# Side-chain chemistry at an antibody interface with protein phosphatase 5

This site on a fungal serine/threonine-protein phosphatase 5 poses a problem of mixed chemistry. Its helices and loops expose aliphatic and aromatic side chains among glutamates, an arginine and open stretches of backbone. A binder must cover the nonpolar patches while offering partners to the polar groups it shields from water.

Target sequence: MSSSNETRTSIEIAEEIKKQANTLFAEKKYLKAIEEYTKAIELNPNVPAYYTNRAQCYILTEGYGAAIM

Starting antibody Fv: VH: EVQLVESGGGLIQPGGSLRLSCAASGLTIRYYPMSWVRQAPGKGLEWVSVILDNGNTYYADSVKGRFTISRDNSKNTLYLQMNSLRAEDTAVYYCARDIAYRPSWGQGTLVTVSS VL: DIQMTQSPSSLSASVGDRVTITCQASQDIGTKLNWYQQKPGKAPKLLIYDASSLETGVPSRFSGSGSGTDFTFTISSLQPEDIATYYCQQLKYFPLTFGQGTRLEIK

This is the structural model for those sequences.
């Protein structure tokens, strides 16, 4: 319960960044979305959705990122 | 501030081995594709290898079976193990961190393979 | 492997000139092409990614265009500091091959 404000803040910041990445994804700005999902991963690395969302962006960019699964 | 610092280059005889290191700061290498690119003196750039964030690895045909890319996430360090070295492996070796197909590069380390 | 062919191999131009370098892929790579500048003794620097997007901090005189197999890199008004070798790289399929490079000299 008494996780530090910094710990809870990092989780909350990661979720806000994921929301920004989702907006970029909806706008089909996949390269920018990859950057934002990666920032969310750096802040809170144990959320599977951040990785799967980023992987989808890599697939949709149609580069070598299709090998990222 | 992101930094990539290569080390481990030097002079080695043909058939020898070297391990290159790329120490990263300002990022956690586990979350990015990491690659090696080399440049022979006076020549162009040649892609060598990549390790993806999922751990999958890919190599140029010229180095397959001789070079191994790896990373130690606890040290935030990328490696290139180079075995059975040949004169044509002489080059500056750069490491690179990629994000969304936008690599940033270290400053390189020189490997010279000569009798 | 995808072969990347740059033209010309070298060129000489005056300050203020428009400079154009082309890169041809041996098969369709969509827009997955980067352009790099490399000055002597330095690591390559990314200028253009995804065929036409300008990297942060890169002057607007640099531009890229094209898709599929034919790509163009342009310097709209050459500056003295643009002396370098320029490389394209495709990022569609492994191995992520580079062009042979274009050496740019200023007269």
């Amino acid at each position: 319960m008494s996780s530090s404000n910094e710990t809870r803040t990092s989780i909350e910041i990661a979720e806000e960044i994921k929301k920004q990445a989702n907006t970029l994804f909806a706008e089909k700005k996949y390269l920018k979305a990859i950057e934002e999902y990666t920032k969310a991963i750096e802040l809170n690395p144990n959320v599977p959705a951040y990785y799967t969302n980023r992987a989808q962006c890599y697939i949709l960019t149609e580069g070598y990122g299709a090998a990222i699964m | 501030e992101v930094q990539l610092v290569e080390s481990g280059g030097g002079l080695i005889q043909p058939g020898g081995s070297l391990r290159l290191s790329c120490a990263a700061s300002g990022l956690t290498i586990r979350y990015y594709p990491m690659s090696w690119v080399r440049q022979a003196p006076g020549k162009g750039l040649e892609w060598v290898s990549v390790i993806l964030d999922n751990g999958n690895t890919y190599y140029a045909d010229s180095v397959k079976g001789r070079f191994t890319i790896s990373r130690d996430n606890s040290k935030n360090t990328l490696y290139l193990q180079m075995n059975s070295l040949r004169a044509e492996d002489t080059a500056v070796y750069y490491c690179a961190r990629d994000i969304a197909y936008r690599p940033s590069w270290g400053q390189g380390t020189l490997v010279t393979v000569s009798s | 492997d995808i072969q990347m062919t740059q033209s010309p191999s070298s060129l000489s131009a005056s300050v203020g000139d428009r400079v154009t370098i082309t890169c041809q892929a041996s098969q369709d790579i969509g827009t997955k092409l980067n352009w790099y500048q490399q000055k002597p003794g330095k690591a390559p620097k990314l200028l253009i990614y995804d065929a036409s997007s300008l990297e942060t901090g890169v002057p607007s005189r640099f531009s890229g265009s094209g898709s599929g197999t034919d790509f163009t890199f342009t310097i709209s008004s050459l500056q003295p500091e643009d002396i370098a070798t320029y490389y394209c790289q495709q990022l569609k399929y492994f191995p992520l091959t580079f062009g042979q490079g274009t050496r740019l000299e200023i007269k």

All structures and binding outcomes here are computer predictions from a model's assessment of the interface, not measurements. Binder residues carry H: for the heavy chain or L: for the light chain, and target residues have no prefix. Numbering is sequential along each chain and follows no antibody scheme. Each mutant is made from, and compared with, the working design, meaning the best one so far.

## The charged residues E42, E35 and R54

The mutation H:T28->R replaces a CDR-H1 threonine that hydrogen-bonds to E42 through both backbone and side chain. The mutant comes out behind in the prediction. Arginine keeps the backbone bond and lies against E42, but its side chain bonds to the glutamate's backbone. Elsewhere, L:K92 gains a salt bridge to E62, while the backbone bonds from H:Y31 to R54 and H:A100 to Y58 disappear. Those losses may outweigh the gain.

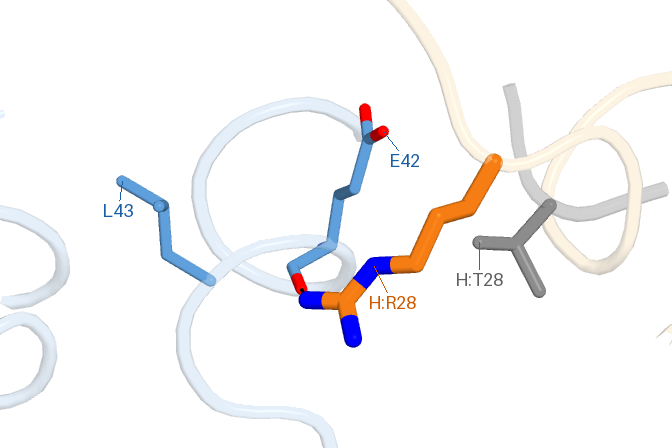
H:T28->R beside E42 and L43, with the old side chain gray, the new one orange and target residues blue. The close-ups each come from a single predicted structure, whose polar contacts are dashed; the description keeps to bonds found in a majority of the models.

In CDR-H3, H:R102->Y exchanges an arginine that forms a salt bridge with E35 for a neutral aromatic residue. The modelled interaction gets much weaker. No reliable binding arrangement emerges, plausibly because tyrosine cannot supply the charge that pairs with the glutamate.

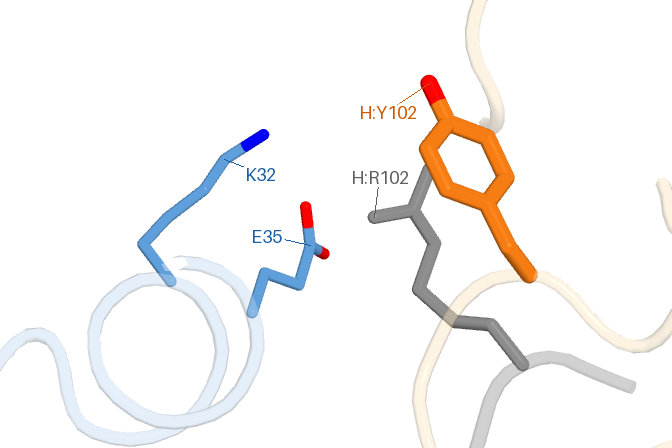
H:R102->Y, shown with target residues K32 and E35.

H:R102->G removes the side chain of the same E35 partner altogether. This mutant falls far behind in the prediction, with no dependable placement on the target. Glycine may also loosen the loop, but the similar results for a large and a minimal replacement point to the missing salt bridge.

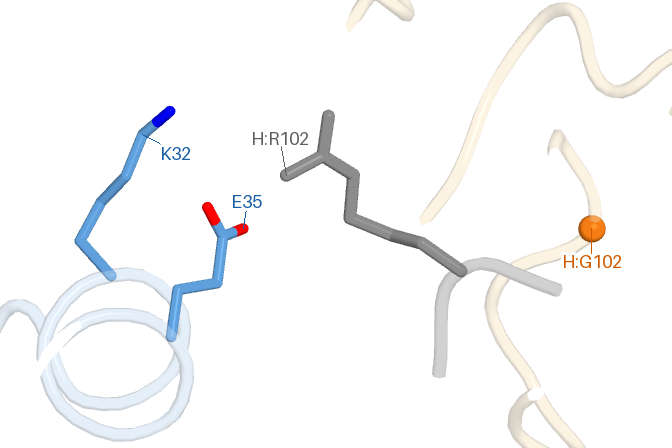
H:R102->G, shown with target residues K32 and E35.

One mutant combines H:Y31->A, H:D53->N, H:Y58->W and H:Y101->S. In the working design, H:Y31 covers I41, E42 and P45, H:D53 forms a salt bridge with R54, and H:Y58 grazes A67. H:Y101 lies among L31, Y58, T61 and G63 through G65, hydrogen-bonding to T61 and the G65 backbone. Predicted binding weakens sharply, and the complex has no trustworthy geometry. Losing two aromatic rings and a charge is a likely cause, though the shares cannot be separated.

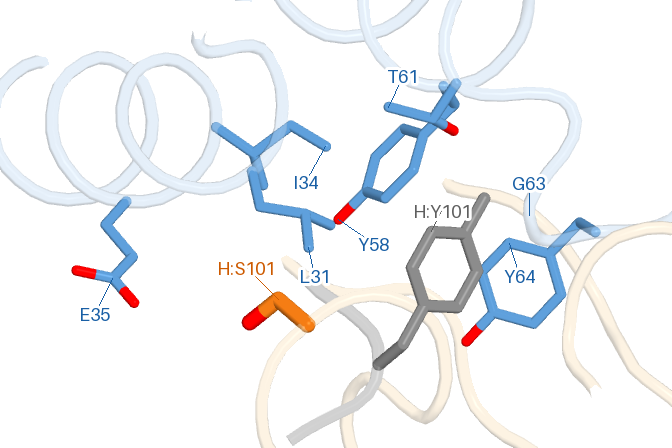
H:Y101->S among target residues including L31, Y58, T61 and Y64.

## The nonpolar surfaces at Y64 and L31

L:L91->N puts an amide in place of a CDR-L3 leucine that rests against Y64 and shares a backbone-to-backbone hydrogen bond with it. The modelled interaction gets weaker. The antibody sits differently, with the backbone of L:N91 bonding to T7. The leucine's nonpolar contact with Y64 probably helps hold the original orientation.

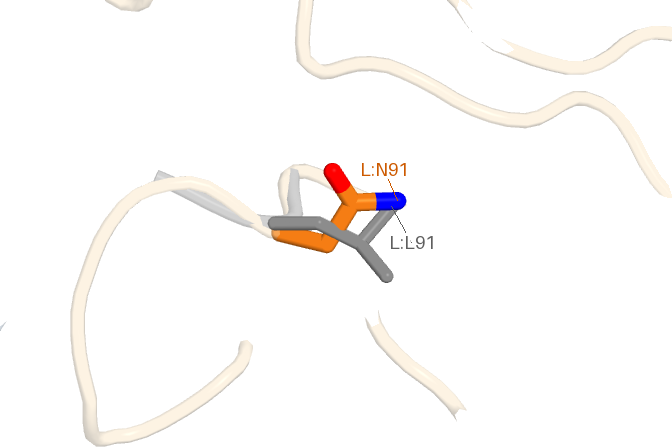
A close view of L:L91->N.

H:D53->F, H:D98->K, H:Y101->V and L:L91->R are made together. They alter the salt-bridge partner of R54, an aspartate bonded to Y64, the tyrosine that reaches T61 and G65, and the leucine against Y64. The combination comes out far behind in the prediction, and its position on the target is unresolved. New positive charges around Y64, a lost ion pair and a missing ring could each contribute.

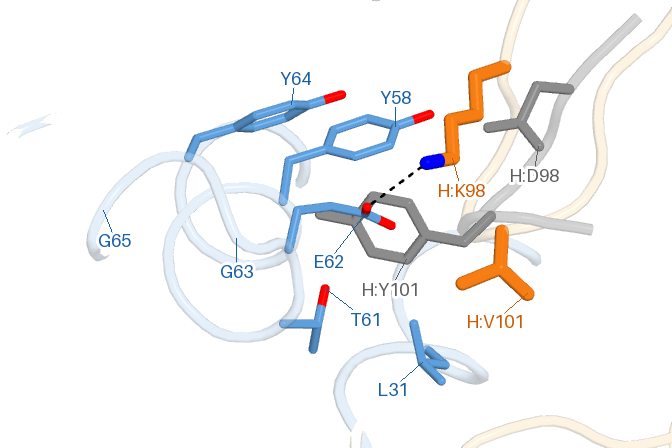
H:Y101->V and H:D98->K with L31, Y58 and the stretch from T61 to G65.

In CDR-L2, L:D50->I replaces an aspartate that lies against the target's L31. The mutant comes out ahead in the prediction and becomes the working design. Isoleucine touches the same leucine, while L:K92 loses its packing against E62 and its backbone bond to Y64. A hydrocarbon side chain likely suits L31 better than a carboxylate, which gives up water there without gaining a polar partner.

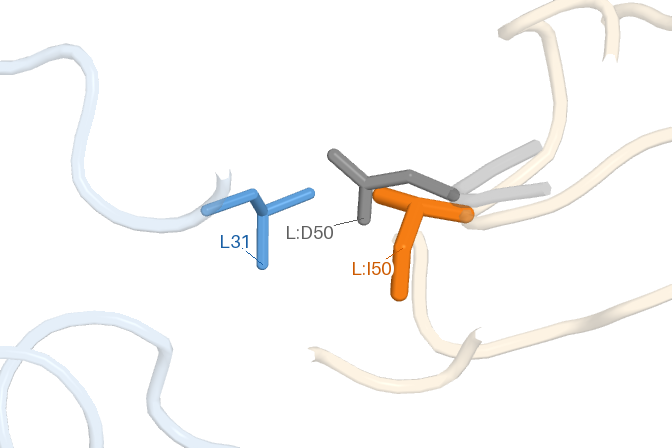
L:D50->I next to target residue L31.

The set H:L52->D, H:N54->D, L:I50->D and L:L91->N includes a return to aspartate beside L31. Beforehand, H:L52 covers Y64, A67 and I68, H:N54 bonds to the target backbone near them, and L:L91 meets Y64. The modelled interaction becomes far weaker. The antibody shifts so that H:D54 pairs with R8, H:D52 brushes that arginine and L:N91 bonds to T7, leaving L:D50 without a stable partner. Making three nonpolar side chains polar probably disfavors the original site, although L:L91->N also changes the orientation when made alone.

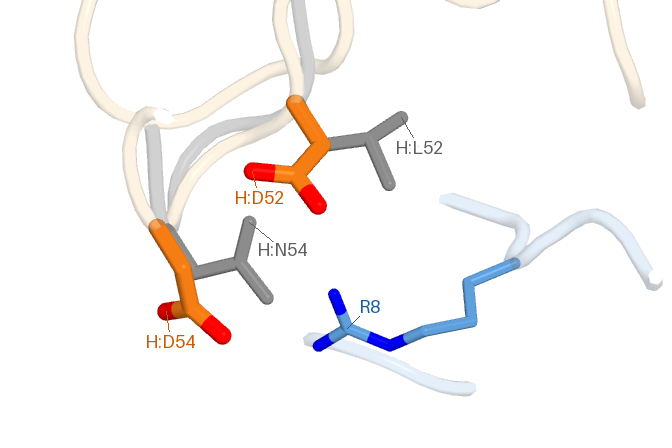
H:N54->D and H:L52->D, drawn with target residue R8.

L:F94->M swaps a CDR-L3 phenylalanine that contacts Y64 for a flexible thioether. The modelled interaction gets stronger, and the mutation joins L:D50->I in the working design. Methionine still meets Y64, L:K92 recovers its backbone bond to that residue, and H:D53 now touches I68. The more adaptable side chain may let its neighbors settle around the tyrosine.

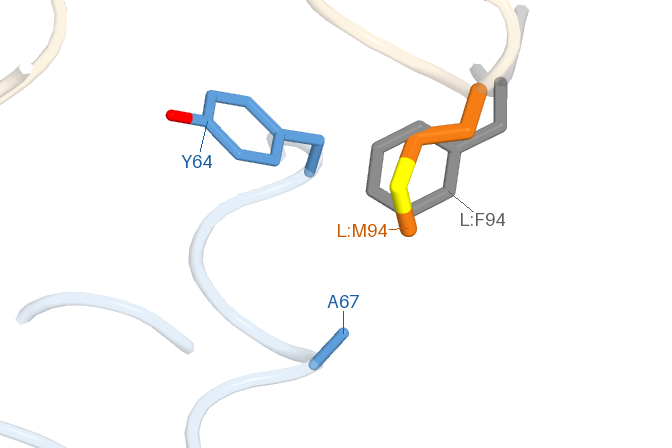
L:F94->M beside Y64 and A67.

## The surface from T38 to P45 and the segment from T61 to I68

H:Y31->F, H:L52->F, L:K32->L and L:Y93->P arrive in a single mutant. H:Y31 lies over I41, E42 and P45, and H:L52 over Y64, A67 and I68. L:K32 runs along T61 to G63 and bonds to the T61 backbone, whereas L:Y93 has no consistent target contact. This mutant comes out ahead in the prediction, so all four mutations are carried forward.

Both phenylalanines keep their predecessors' contacts, including the backbone bond from H:F31 to R54. L:L32 touches only G63, and L:P93 still has no regular partner. H:Y32 gains packing against E42 and H:Y58 against A67, while H:T28 loses its bonds to E42 and H:P33 its packing against Y64. Better nonpolar coverage may explain the gain, but no single mutation can be credited.

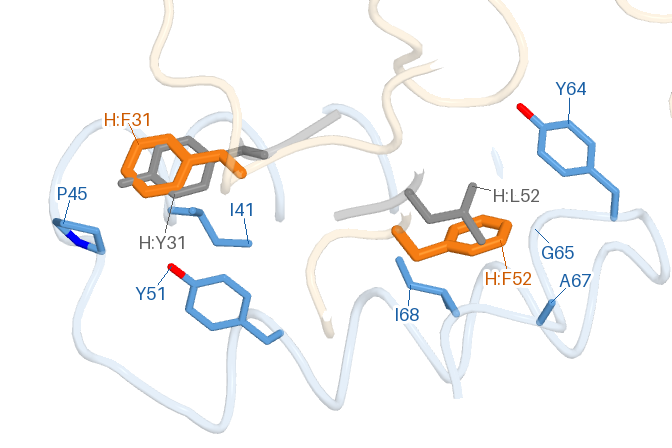
H:Y31->F and H:L52->F with target residues including I41, P45, Y64 and I68.

Another mutant carries H:F31->W, H:Y32->L, L:I50->V and L:L91->I. The heavy-chain rings being replaced cover T38, I41, E42 and P45, with H:Y32 hydrogen-bonded to E42. The light-chain residues contact L31 and Y64. Predicted binding drops steeply, and no credible complex forms. Every replacement is hydrophobic, which suggests that shape or the tyrosine hydroxyl matters somewhere in this set.

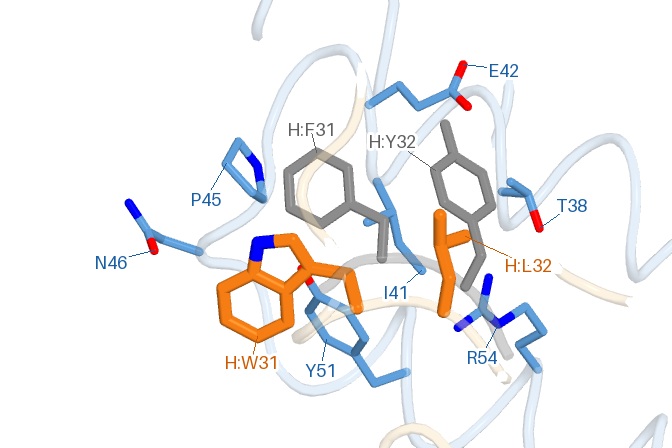
H:F31->W and H:Y32->L near T38, I41, E42, P45 and R54.

H:Y32->K changes only the tyrosine that lies across T38 and E42 and bonds to the latter. The mutant lands far behind in the prediction and cannot be placed with confidence. Although lysine could in principle pair with a nearby glutamate, it apparently cannot substitute for a flat ring with a fixed hydroxyl.

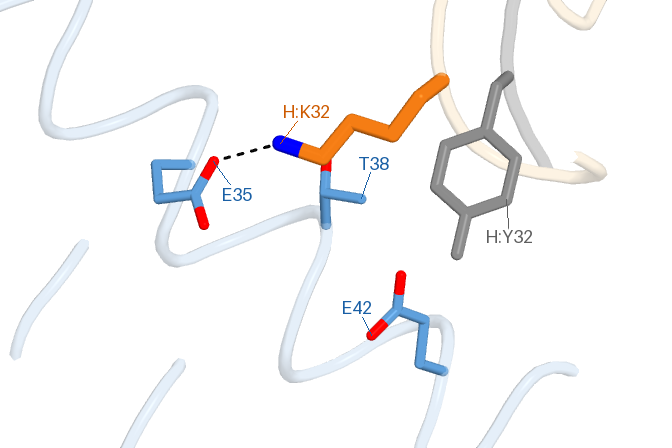
H:Y32->K with E35, T38 and E42.

H:P33->L, H:N54->D, H:D98->E and L:I50->F are tested as a group. At this stage H:P33 grazes Y58, H:N54 bonds to the I68 backbone, H:D98 lightly contacts Y58 and Y64, and L:I50 rests on L31. The modelled interaction is much weaker, with no well-defined binding mode. Crowding by three larger side chains or a new charge near the target backbone could be responsible.

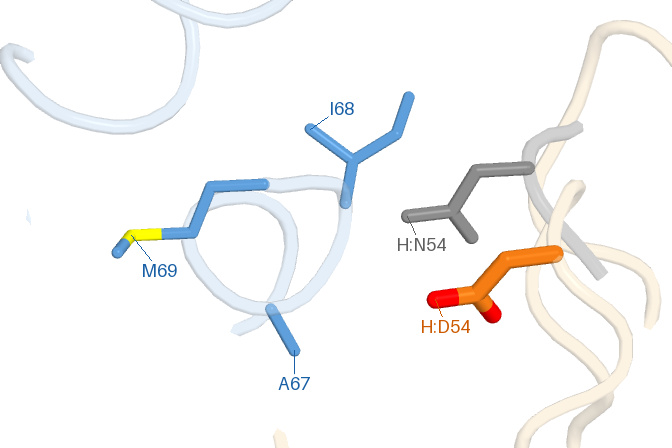
H:N54->D, shown with A67, I68 and M69.

## The surroundings of Y58 and Y64, and the rim at P45

L:L91->H introduces an imidazole where leucine contacts Y64 through both side chain and backbone. In the prediction, the mutant comes out behind. Histidine preserves both contacts, but H:Y101 moves its hydrogen bond from the backbone of G65 to that of G63, and L:L32 loses G63. As with asparagine, a more polar residue seems less suited here, and its shape may disturb the neighbors.

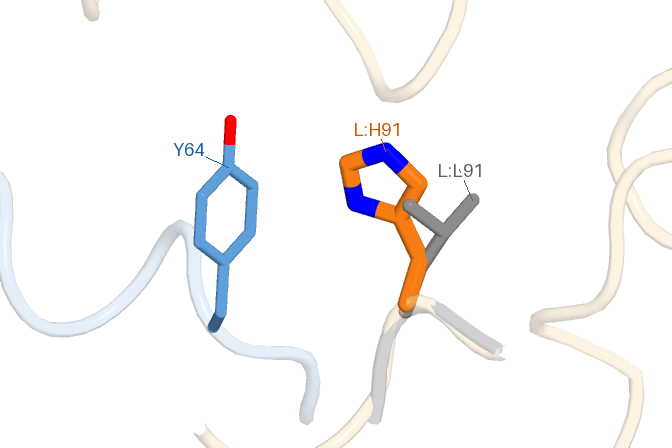
L:L91->H beside Y64.

H:Y32->R and H:Y101->G are combined with H:F52->L and L:M94->F. In the working design, H:Y32 meets T38 and E42, and H:Y101 sits among L31, Y58, T61 and G63 through G65. H:F52 covers Y64, A67 and I68, and L:M94 also touches Y64. The modelled interaction gets far weaker, and the antibody finds no clear position. Removing the two tyrosines is a plausible cause, although the returns to leucine and phenylalanine may add to the loss.

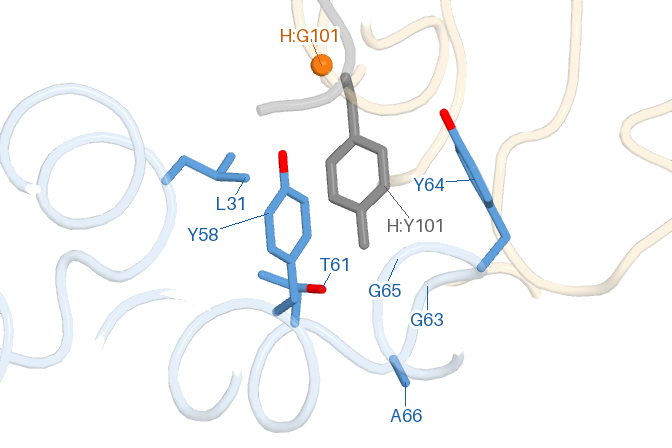
H:Y101->G with L31, Y58, T61 and G63 through A66.

H:I99->N makes a polar substitution at a CDR-H3 isoleucine that sits against E35 and T38. Predicted binding is essentially unchanged, and the working design keeps isoleucine. Asparagine only skims I34, E35, T38 and Y58, and H:Y32 loses its packing against E42. Added contacts from H:A100 to E35 and L:Y49 to L31 may compensate.

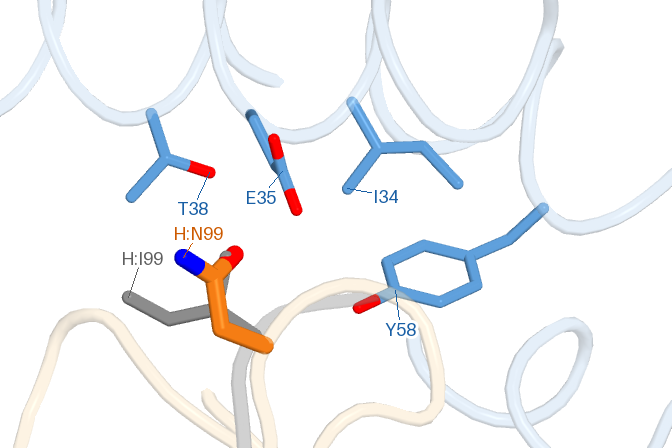
H:I99->N near I34, E35, T38 and Y58.

H:R30->Y replaces a CDR-H1 arginine that brushes P45, N46 and Y51. The mutant comes out behind in the prediction. Tyrosine finds no lasting partner on the target, and H:Y32 no longer lies against E42. These small contact changes do not clearly explain the result.

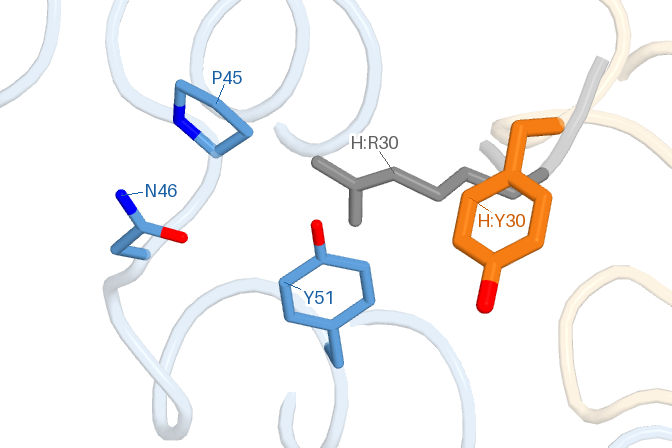
H:R30->Y, shown with P45, N46 and Y51.

H:Y101->S, now made alone, shortens the tyrosine that lies among L31, Y58 and the loop around Y64 and bonds to T61 and the G65 backbone. The modelled interaction becomes much weaker, and no convincing arrangement of the complex remains. Serine retains a hydroxyl but probably can neither fill the ring's space nor reach its partners. This fits the large predicted losses in every combined mutant that replaces this tyrosine.

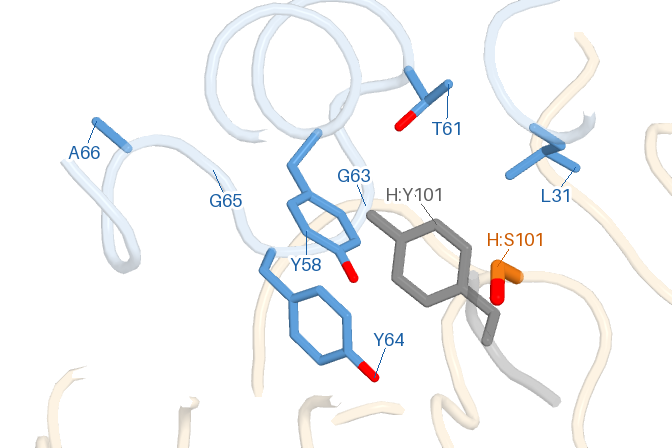
H:Y101->S with L31, Y58, T61 and G63 through A66.

## The whole interface

The best design overall carries H:Y31->F, H:L52->F, L:K32->L, L:D50->I, L:Y93->P and L:F94->M. It comes out far ahead of the starting antibody in the prediction, and its interface is modelled with confidence.

Final antibody Fv: VH: EVQLVESGGGLIQPGGSLRLSCAASGLTIRFYPMSWVRQAPGKGLEWVSVIFDNGNTYYADSVKGRFTISRDNSKNTLYLQMNSLRAEDTAVYYCARDIAYRPSWGQGTLVTVSS VL: DIQMTQSPSSLSASVGDRVTITCQASQDIGTLLNWYQQKPGKAPKLLIYIASSLETGVPSRFSGSGSGTDFTFTISSLQPEDIATYYCQQLKPMPLTFGQGTRLEIK

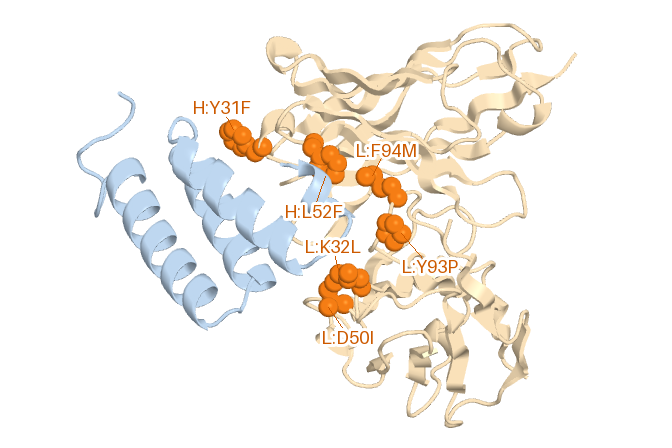
The final complex, with the target pale blue, the binder pale orange and the side chains that differ from the start as orange spheres.

The predictions favor a binder built around tyrosine at H:101 between L31, Y58 and the Y64 loop, tyrosine at H:32 across T38 and E42, and arginine at H:102 paired with E35. Each single replacement tried at these positions costs heavily. H:D53 opposite R54 and H:N54 at the I68 backbone supply further polar partners, though neither is tested alone.

Around this core, the predictions favor nonpolar side chains: isoleucine at L:50 against L31, and leucine at L:91 and methionine at L:94 against Y64. Phenylalanines at H:31 and H:52, leucine at L:32 and proline at L:93 are supported only as a group, while H:99 tolerates asparagine. The changes to avoid, as modelled, are losing either core tyrosine or the charge facing E35, putting polar residues at L:50 or L:91, and introducing arginine at H:28 or tyrosine at H:30. Matching charge or hydrophobicity alone appears insufficient, because each side chain also has to fit the shape of its patch.